# A nanobody against an HxlR family regulator

The binder, a nanobody, covers a surface of helix, strands and loops where charged side chains lie among hydrophobic ones. Its target is an HxlR family transcriptional regulator from Sphingobacterium sp. Ag1. All structures and binding effects here are computed estimates that experiments would have to confirm.

Target sequence: MVSDFLFVLNGKWKLPILISLRFENKRFSEISKSIPGITERMLSKELRFLELNNLIKRTIYGNYPVRIEYEITEHGKTLDLVLLELKKWAQKHGEILFDSDC

Starting nanobody: QVQLVESGGGLVQAGGSLRLSCTASGRTFSDLDFAWFRQAPGKERDRVSAILNIGDNKWYHDSVKGRFTISRDNAKNTVYLQMNSLKPEDTAVYYCAAAEYGDDFDADDMDYWGQGTQVTVSS

Numbering runs sequentially along each chain, not by an antibody scheme. Each candidate mutates the nanobody and is compared with the working design, the best so far.

## CDR3 and the target helix

Q: Are p.Tyr101Phe, p.Asp103Glu and p.Asp104Val together likely to strengthen binding?

A: No, they probably weaken it. In the starting CDR3, Tyr101 hydrogen-bonds to target Glu51, Asp103 grazes target Ile68, and Asp104 forms a salt bridge with target Arg27. Phenylalanine lacks the hydroxyl and valine the charge, so either could matter, but the candidate has no reliable pose to inspect.

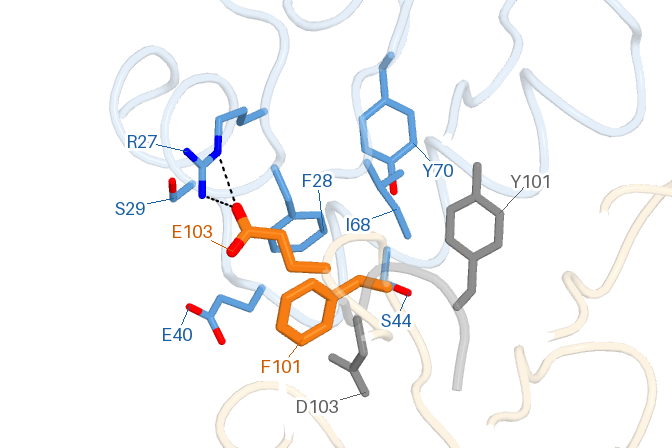
The p.Tyr101Phe and p.Asp103Glu sites with target Arg27, Phe28, Ser44 and Tyr70, showing old side chains in gray, new ones in orange and target residues in blue. These views use one predicted model apiece and draw its polar contacts as dashes; the text follows the consensus of the predictions, so the two can differ.

Q: Estimate whether p.Tyr101Ile improves, impairs or maintains binding.

A: It likely impairs it. The binder's Tyr101 lies against target Leu47, Arg48, Arg58 and Tyr70. Isoleucine is shorter, branched and unable to hydrogen-bond through its side chain, so it plausibly suits this partly polar site less well. No dependable pose emerges.

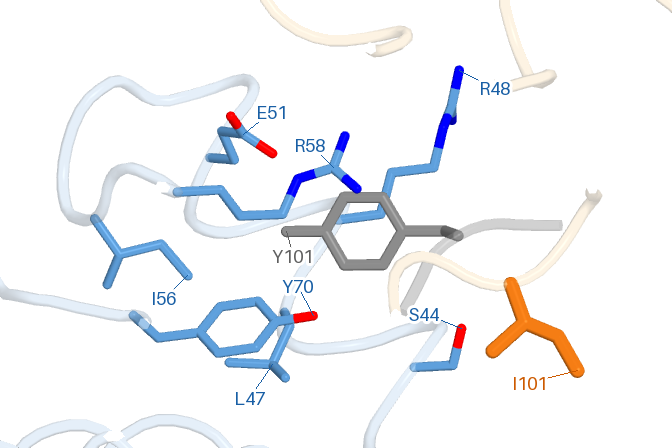
The p.Tyr101Ile variant laid onto the earlier pose, with target Leu47, Glu51, Arg58 and Tyr70.

Q: Does the p.Tyr101Gln variant bind more or less avidly than the working design?

A: Less avidly, by prediction, and its placement is uncertain. Glutamine can hydrogen-bond but has no flat ring to lay against the target's arginines. Polarity alone seems insufficient here.

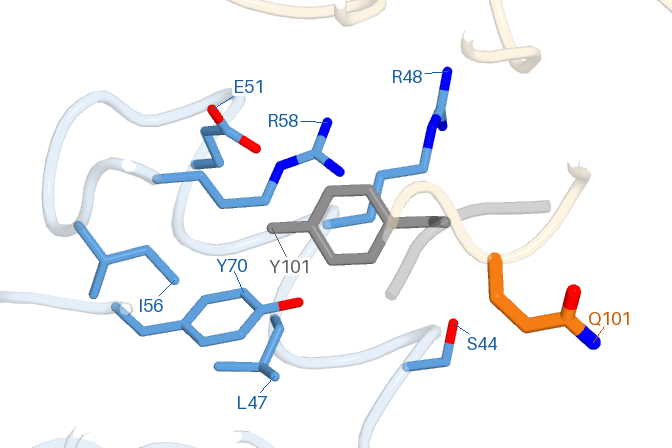
The p.Tyr101Gln variant laid onto the earlier pose, with target Arg48, Glu51 and Arg58.

Q: Can a candidate with p.Asp33Glu, p.Leu52Phe and p.Tyr101Trp out-bind the working design?

A: No, it is predicted to fall short. Target Arg58 normally pairs with the binder's Asp33 in CDR1 and touches its Leu52 in CDR2 as well as its Tyr101. All three replacements are larger and may crowd that arginine, though no trustworthy pose confirms this.

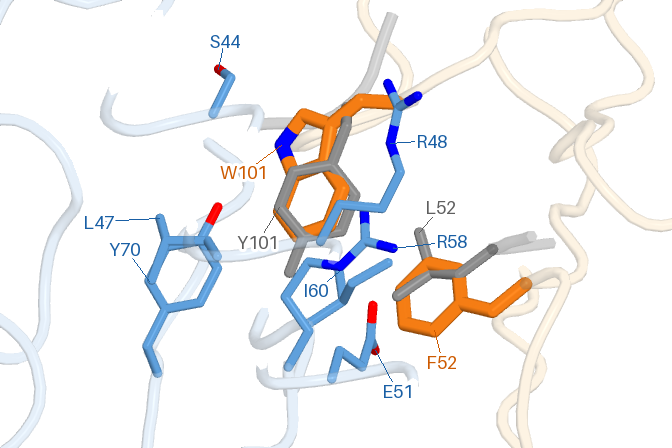
The p.Tyr101Trp and p.Leu52Phe sites with target Glu51, Arg58, Ile60 and Tyr70.

## CDR1 and the neighbouring loops

Q: Is binding gained or reduced with p.Asp31Glu?

A: Gained, according to the model, and this becomes the working design. The longer CDR1 side chain still rests on target Arg48 but loses the salt bridge to it. Meanwhile the binder's Asp103 gains a backbone hydrogen bond to target Arg27. The local contacts do not explain the gain, which may come from CDR3 settling differently.

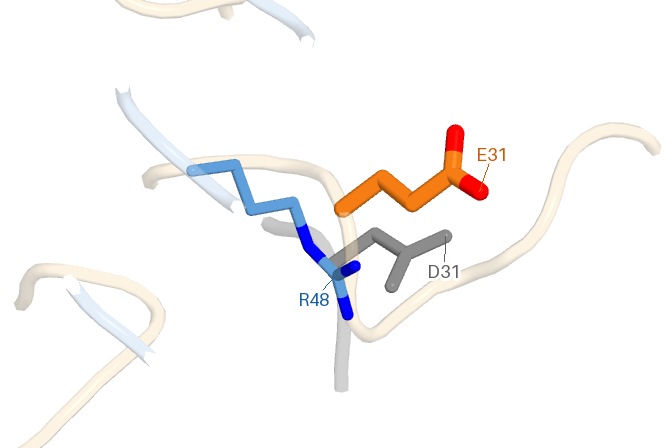
The p.Asp31Glu site with target Arg48.

Q: Quick question: do p.Asp33Glu, p.Leu52Thr and p.Asp103Tyr make the nanobody bind better?

A: No, predicted binding is far worse, with no convincing pose. The binder's Asp103 now forms a salt bridge with target Arg27 and hydrogen-bonds to target Phe28, Ser29 and Ile68. Tyrosine removes its charge, while the other mutations alter the reach and packing around target Arg58. Their effects cannot be separated.

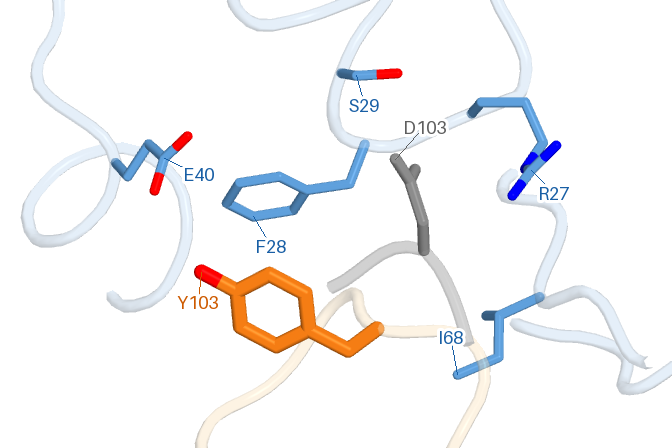
The p.Asp103Tyr variant laid onto the earlier pose, with target Arg27, Phe28 and Ser29.

Q: Are p.Ser30Ile, p.Ile54Ser and p.Tyr101Phe likely to strengthen binding?

A: No, they probably weaken it greatly. The binder's Ser30 only brushes target Arg48, but its Ile54 sits against Glu51 and Leu52 on the target helix. A small, polar serine would surrender much of that packing, and Phe101 lacks tyrosine's hydrogen-bonding tip. Both explanations are tentative, since the pose is unresolved.

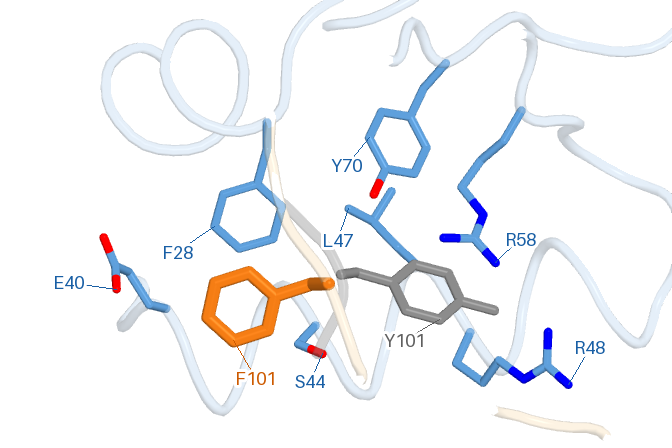
The p.Tyr101Phe site with target Phe28, Leu47, Arg58 and Tyr70.

Q: Estimate the effect on binding of p.Leu52Thr, p.Tyr101Arg, p.Gly102Asn and p.Asp103Glu.

A: They likely impair it severely, and no reliable complex emerges. The binder's Arg101 would bring positive charge toward target Arg48 and Arg58. Its Gly102, whose backbone bonds to target Tyr70, loses flexibility, while its Leu52 shrinks and its Asp103 lengthens. Any of these could contribute.

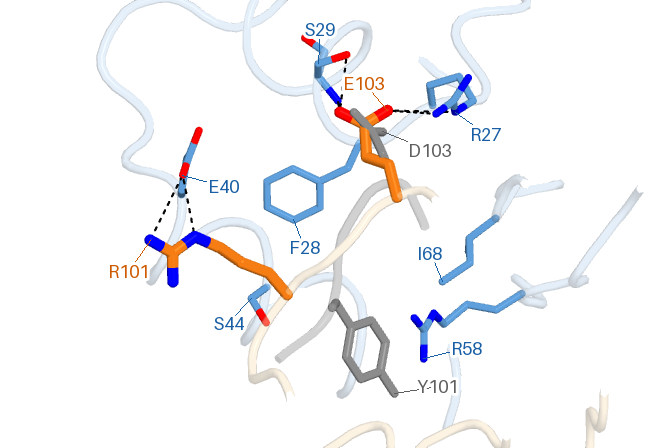
The p.Asp103Glu and p.Tyr101Arg sites with target Arg27, Phe28, Glu40 and Arg58.

Q: Does the p.Tyr101Glu variant bind more or less avidly than the working design?

A: Less avidly, the model suggests. Glutamate keeps much of the packing, forms a salt bridge with target Arg58 and hydrogen-bonds to target Tyr70. However, it loses target Phe28 and puts a negative charge beside target Glu51, formerly a hydrogen-bond partner. That repulsion plausibly outweighs the new bonds. Target Arg27 also switches its salt bridge from the binder's Asp103 to Asp104.

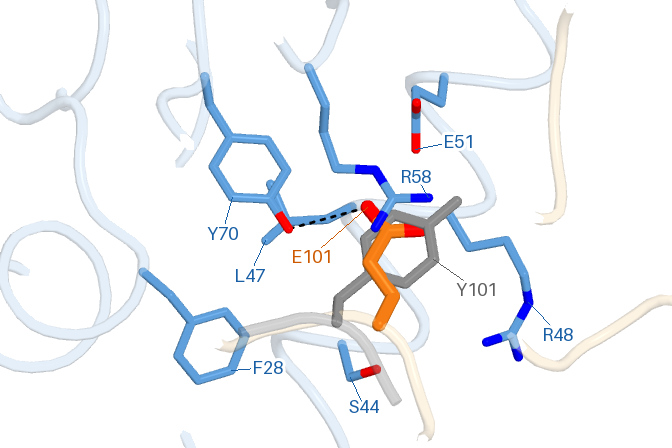
The p.Tyr101Glu site with target Glu51, Arg58 and Tyr70.

## CDR2, CDR3 and the target strands

Q: Can a candidate with p.Ala50Val, p.Leu52Ile and p.Trp59Tyr out-bind the working design?

A: No, it is expected to fall far short, and its pose is undetermined. In CDR2, Ala50 has no lasting target contact, Leu52 lies against target Arg58 and Ile60, and Trp59 covers target Ile60 and Val66 while bonding to the target's Gly62 backbone. These conservative mutations keep the general chemistry, so the patch may be sensitive to shape.

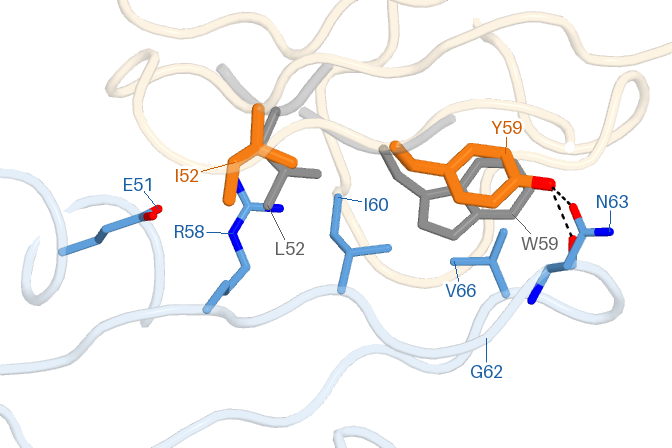
The p.Trp59Tyr and p.Leu52Ile sites with target Arg58, Ile60, Gly62 and Val66.

Q: Is binding gained or reduced with p.Asp103His?

A: Reduced, in the prediction. Histidine only leans on target Phe28, giving up aspartate's salt bridge and hydrogen bonds. The binder's Gly102 gains a backbone bond to target Arg58, but its Tyr101 loses target Phe28 and the backbone bond to target Ser44. In this design, the lost polar network apparently goes uncompensated.

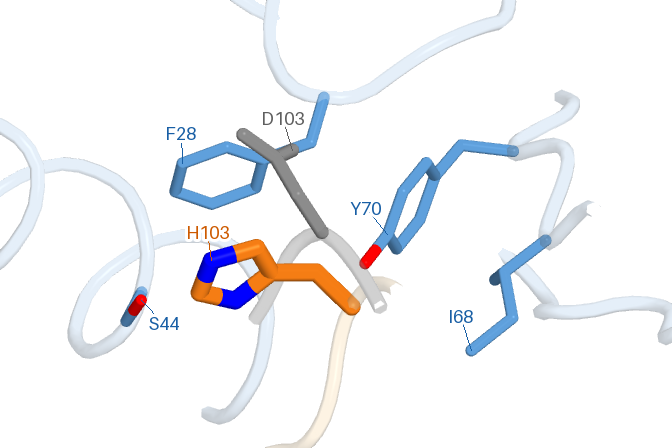
The p.Asp103His site, with the old binder laid onto the new pose, beside target Phe28, Ser44 and Ile68.

Q: Quick question: do p.Tyr101Asn, p.Gly102Arg and p.Asp103Ala improve binding?

A: No, computed binding is much worse. This stretch of CDR3 loses its ring, its flexible glycine and the carboxylate facing target Arg27 all at once. With no credible pose, the contribution of each is unknown.

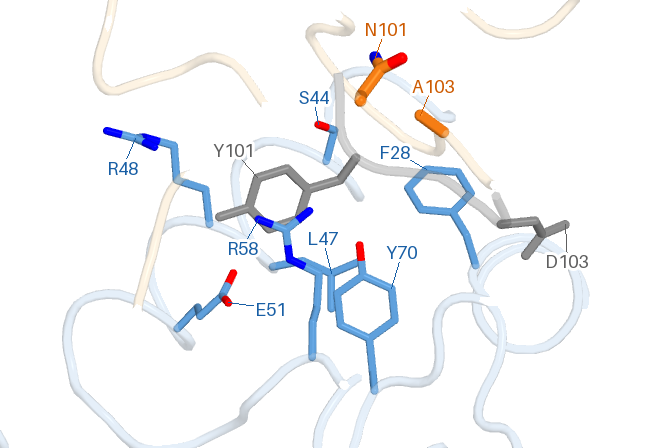
The p.Tyr101Asn and p.Asp103Ala sites with target Phe28, Glu51, Arg58 and Tyr70.

Q: Are p.Ser30Arg, p.Asp33Gly, p.Leu52Phe and p.Gly102Phe likely to strengthen binding?

A: No, they probably weaken it sharply. The binder's Gly33 cannot form the salt bridge with target Arg58, its Arg30 would sit near target Arg48, and two new rings need room beside the target strands. Poor charge matching and crowding are plausible, but the model cannot place this candidate reliably.

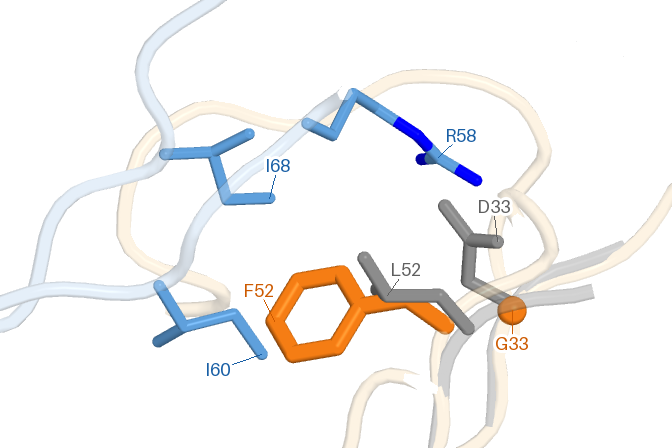
The p.Leu52Phe and p.Asp33Gly sites laid onto the earlier pose, with target Arg58, Ile60 and Ile68.

## The centre and rim of the site

Q: Estimate the effect on binding of p.Asn53Ser, p.Gly55Arg and p.Tyr101His.

A: They likely improve it, and all three enter the working design. In CDR2, Ser53 keeps a hydrogen bond to target Arg58 and adds another through its backbone. The binder's Arg55 reaches target Asn54 and Lys57, where glycine made no steady contact, and its Trp59 gains a bond to target Asn63.

The binder's His101 leaves the tyrosine's site to lie against target Phe28, Glu40 and Ser44, and its Gly102 and Asp103 lose some contacts. The CDR2 gains may outweigh this, but no mutation is tested alone.

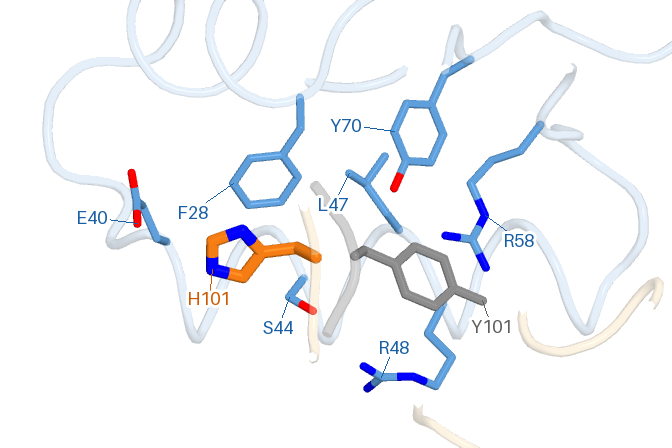
The p.Tyr101His site with target Phe28, Glu40, Ser44 and Arg58.

Q: With p.Asp33Ile, p.Trp59Val, p.Asp104Glu and p.Phe105Ile, does the nanobody bind more or less avidly?

A: Far less avidly, by prediction. The binder's Ile33 loses the salt bridge to target Arg58. Its Val59 still touches target Ile60 and Val66 but cannot make tryptophan's bonds to target Gly62 and Asn63. In CDR3, Glu104 gains a salt bridge with target Arg27, while Ile105 loses target Ile60 and adds a backbone bond to target Val66. Together, the gains seem too small to cover the losses.

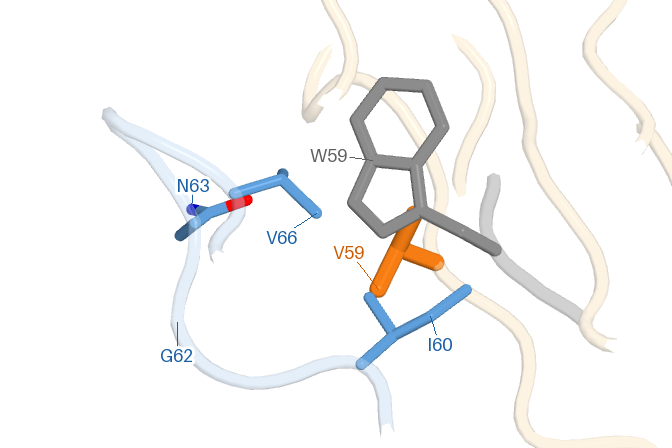
The p.Trp59Val site with target Ile60, Gly62, Asn63 and Val66.

Q: Can a candidate with p.Leu52Val, p.Ser53Thr and p.Phe105Glu out-bind the working design?

A: No, it is predicted to fall well short, without a settled pose. The binder's Leu52 and Phe105 both cover target Ile60 and Ile68. Valine shortens that cover and glutamate brings charge to a hydrophobic patch, while threonine's extra methyl might disturb the bonds to target Arg58.

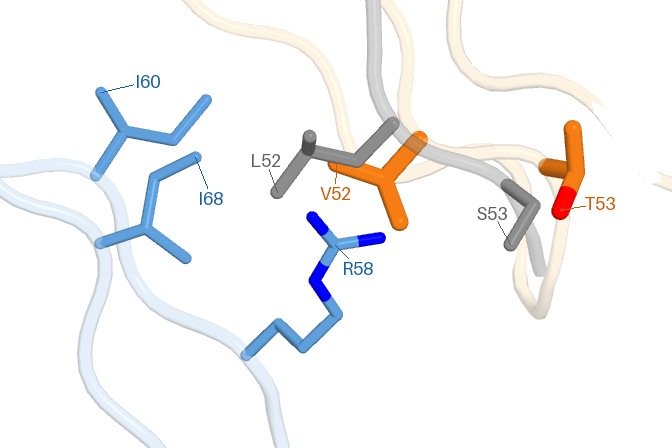
The p.Leu52Val and p.Ser53Thr sites with target Arg58, Ile60 and Ile68.

Q: Is binding gained or reduced with p.His101Tyr, p.Gly102Ser and p.Asp104Thr?

A: Greatly reduced, in the model. The binder's Tyr101 regains its old site and bonds to target Glu51 and Arg58, while its Ser102 and Thr104 touch the target as lightly as their predecessors. However, its Glu100 loses a backbone bond to target Ser44, and its Asp103 loses bonds to the target's Phe28 and Ser29 backbone. CDR3 may sit less favorably, though the contacts hardly explain so large a drop.

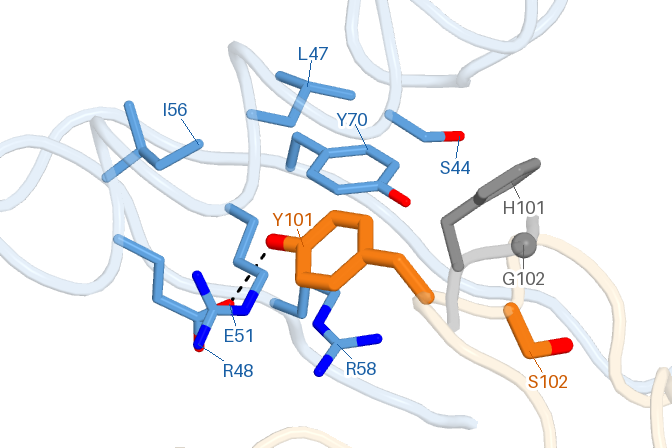
The p.His101Tyr and p.Gly102Ser sites, with the old binder laid onto the new pose, beside target Glu51, Arg58 and Tyr70.

Q: Quick question: do p.Leu32Tyr, p.His101Tyr, p.Asp103Lys and p.Phe105Leu improve binding?

A: Yes, predicted binding goes up, and all four are carried forward. The binder's Tyr101 returns to its site, bonding to target Glu51 and, through its backbone, target Ser44. Its Lys103 abandons aspartate's network, but its Asp104 takes over the salt bridge to target Arg27, which may compensate. The binder's Leu105 keeps only target Ile68, its framework Arg47 meets target Val66, and position 32 still makes no steady contact. Tyrosine also returns in the previous candidate, so the credit belongs to the combination.

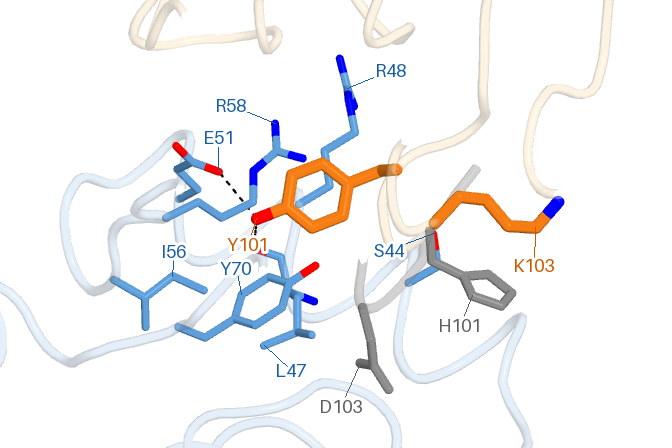
The p.His101Tyr and p.Asp103Lys sites with target Ser44, Glu51, Arg58 and Tyr70.

## What this target wants

The best design overall carries p.Asp31Glu, p.Leu32Tyr, p.Asn53Ser, p.Gly55Arg, p.Asp103Lys and p.Phe105Leu. It is predicted to bind far better than the start, with moderate confidence in the modelled interface.

Final nanobody: QVQLVESGGGLVQAGGSLRLSCTASGRTFSEYDFAWFRQAPGKERDRVSAILSIRDNKWYHDSVKGRFTISRDNAKNTVYLQMNSLKPEDTAVYYCAAAEYGKDLDADDMDYWGQGTQVTVSS

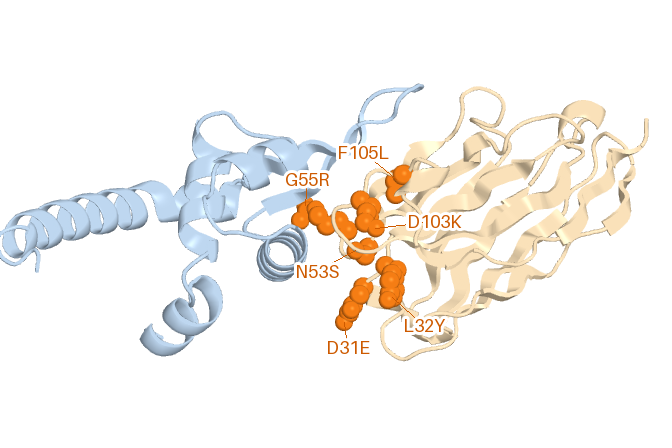
The final complex, with the target pale blue, the binder pale orange and side chains that differ from the start as orange spheres.

The predictions favor surrounding target Arg58 with an acid at binder position 33, leucine at 52, a hydrogen-bonding residue at 53 and tyrosine at 101, whose hydroxyl can reach target Glu51. Histidine at 101 is tolerated in one combination, while isoleucine, glutamine and glutamate each lower predicted binding.

Around that centre, they favor the binder's Glu31, Ile54 and Arg55 along the target helix and adjoining residues, Trp59 and a hydrophobic residue at 105 over the target's Ile60, Val66 and Ile68 patch, and an aspartate at 103 or 104 for target Arg27. Most of these preferences rest on combined mutations and remain tentative.

They argue against negative charge at binder position 101 and, less directly, against replacing the binder's Asp33, Leu52, Trp59 or Gly102, since every candidate that does so is predicted to bind worse.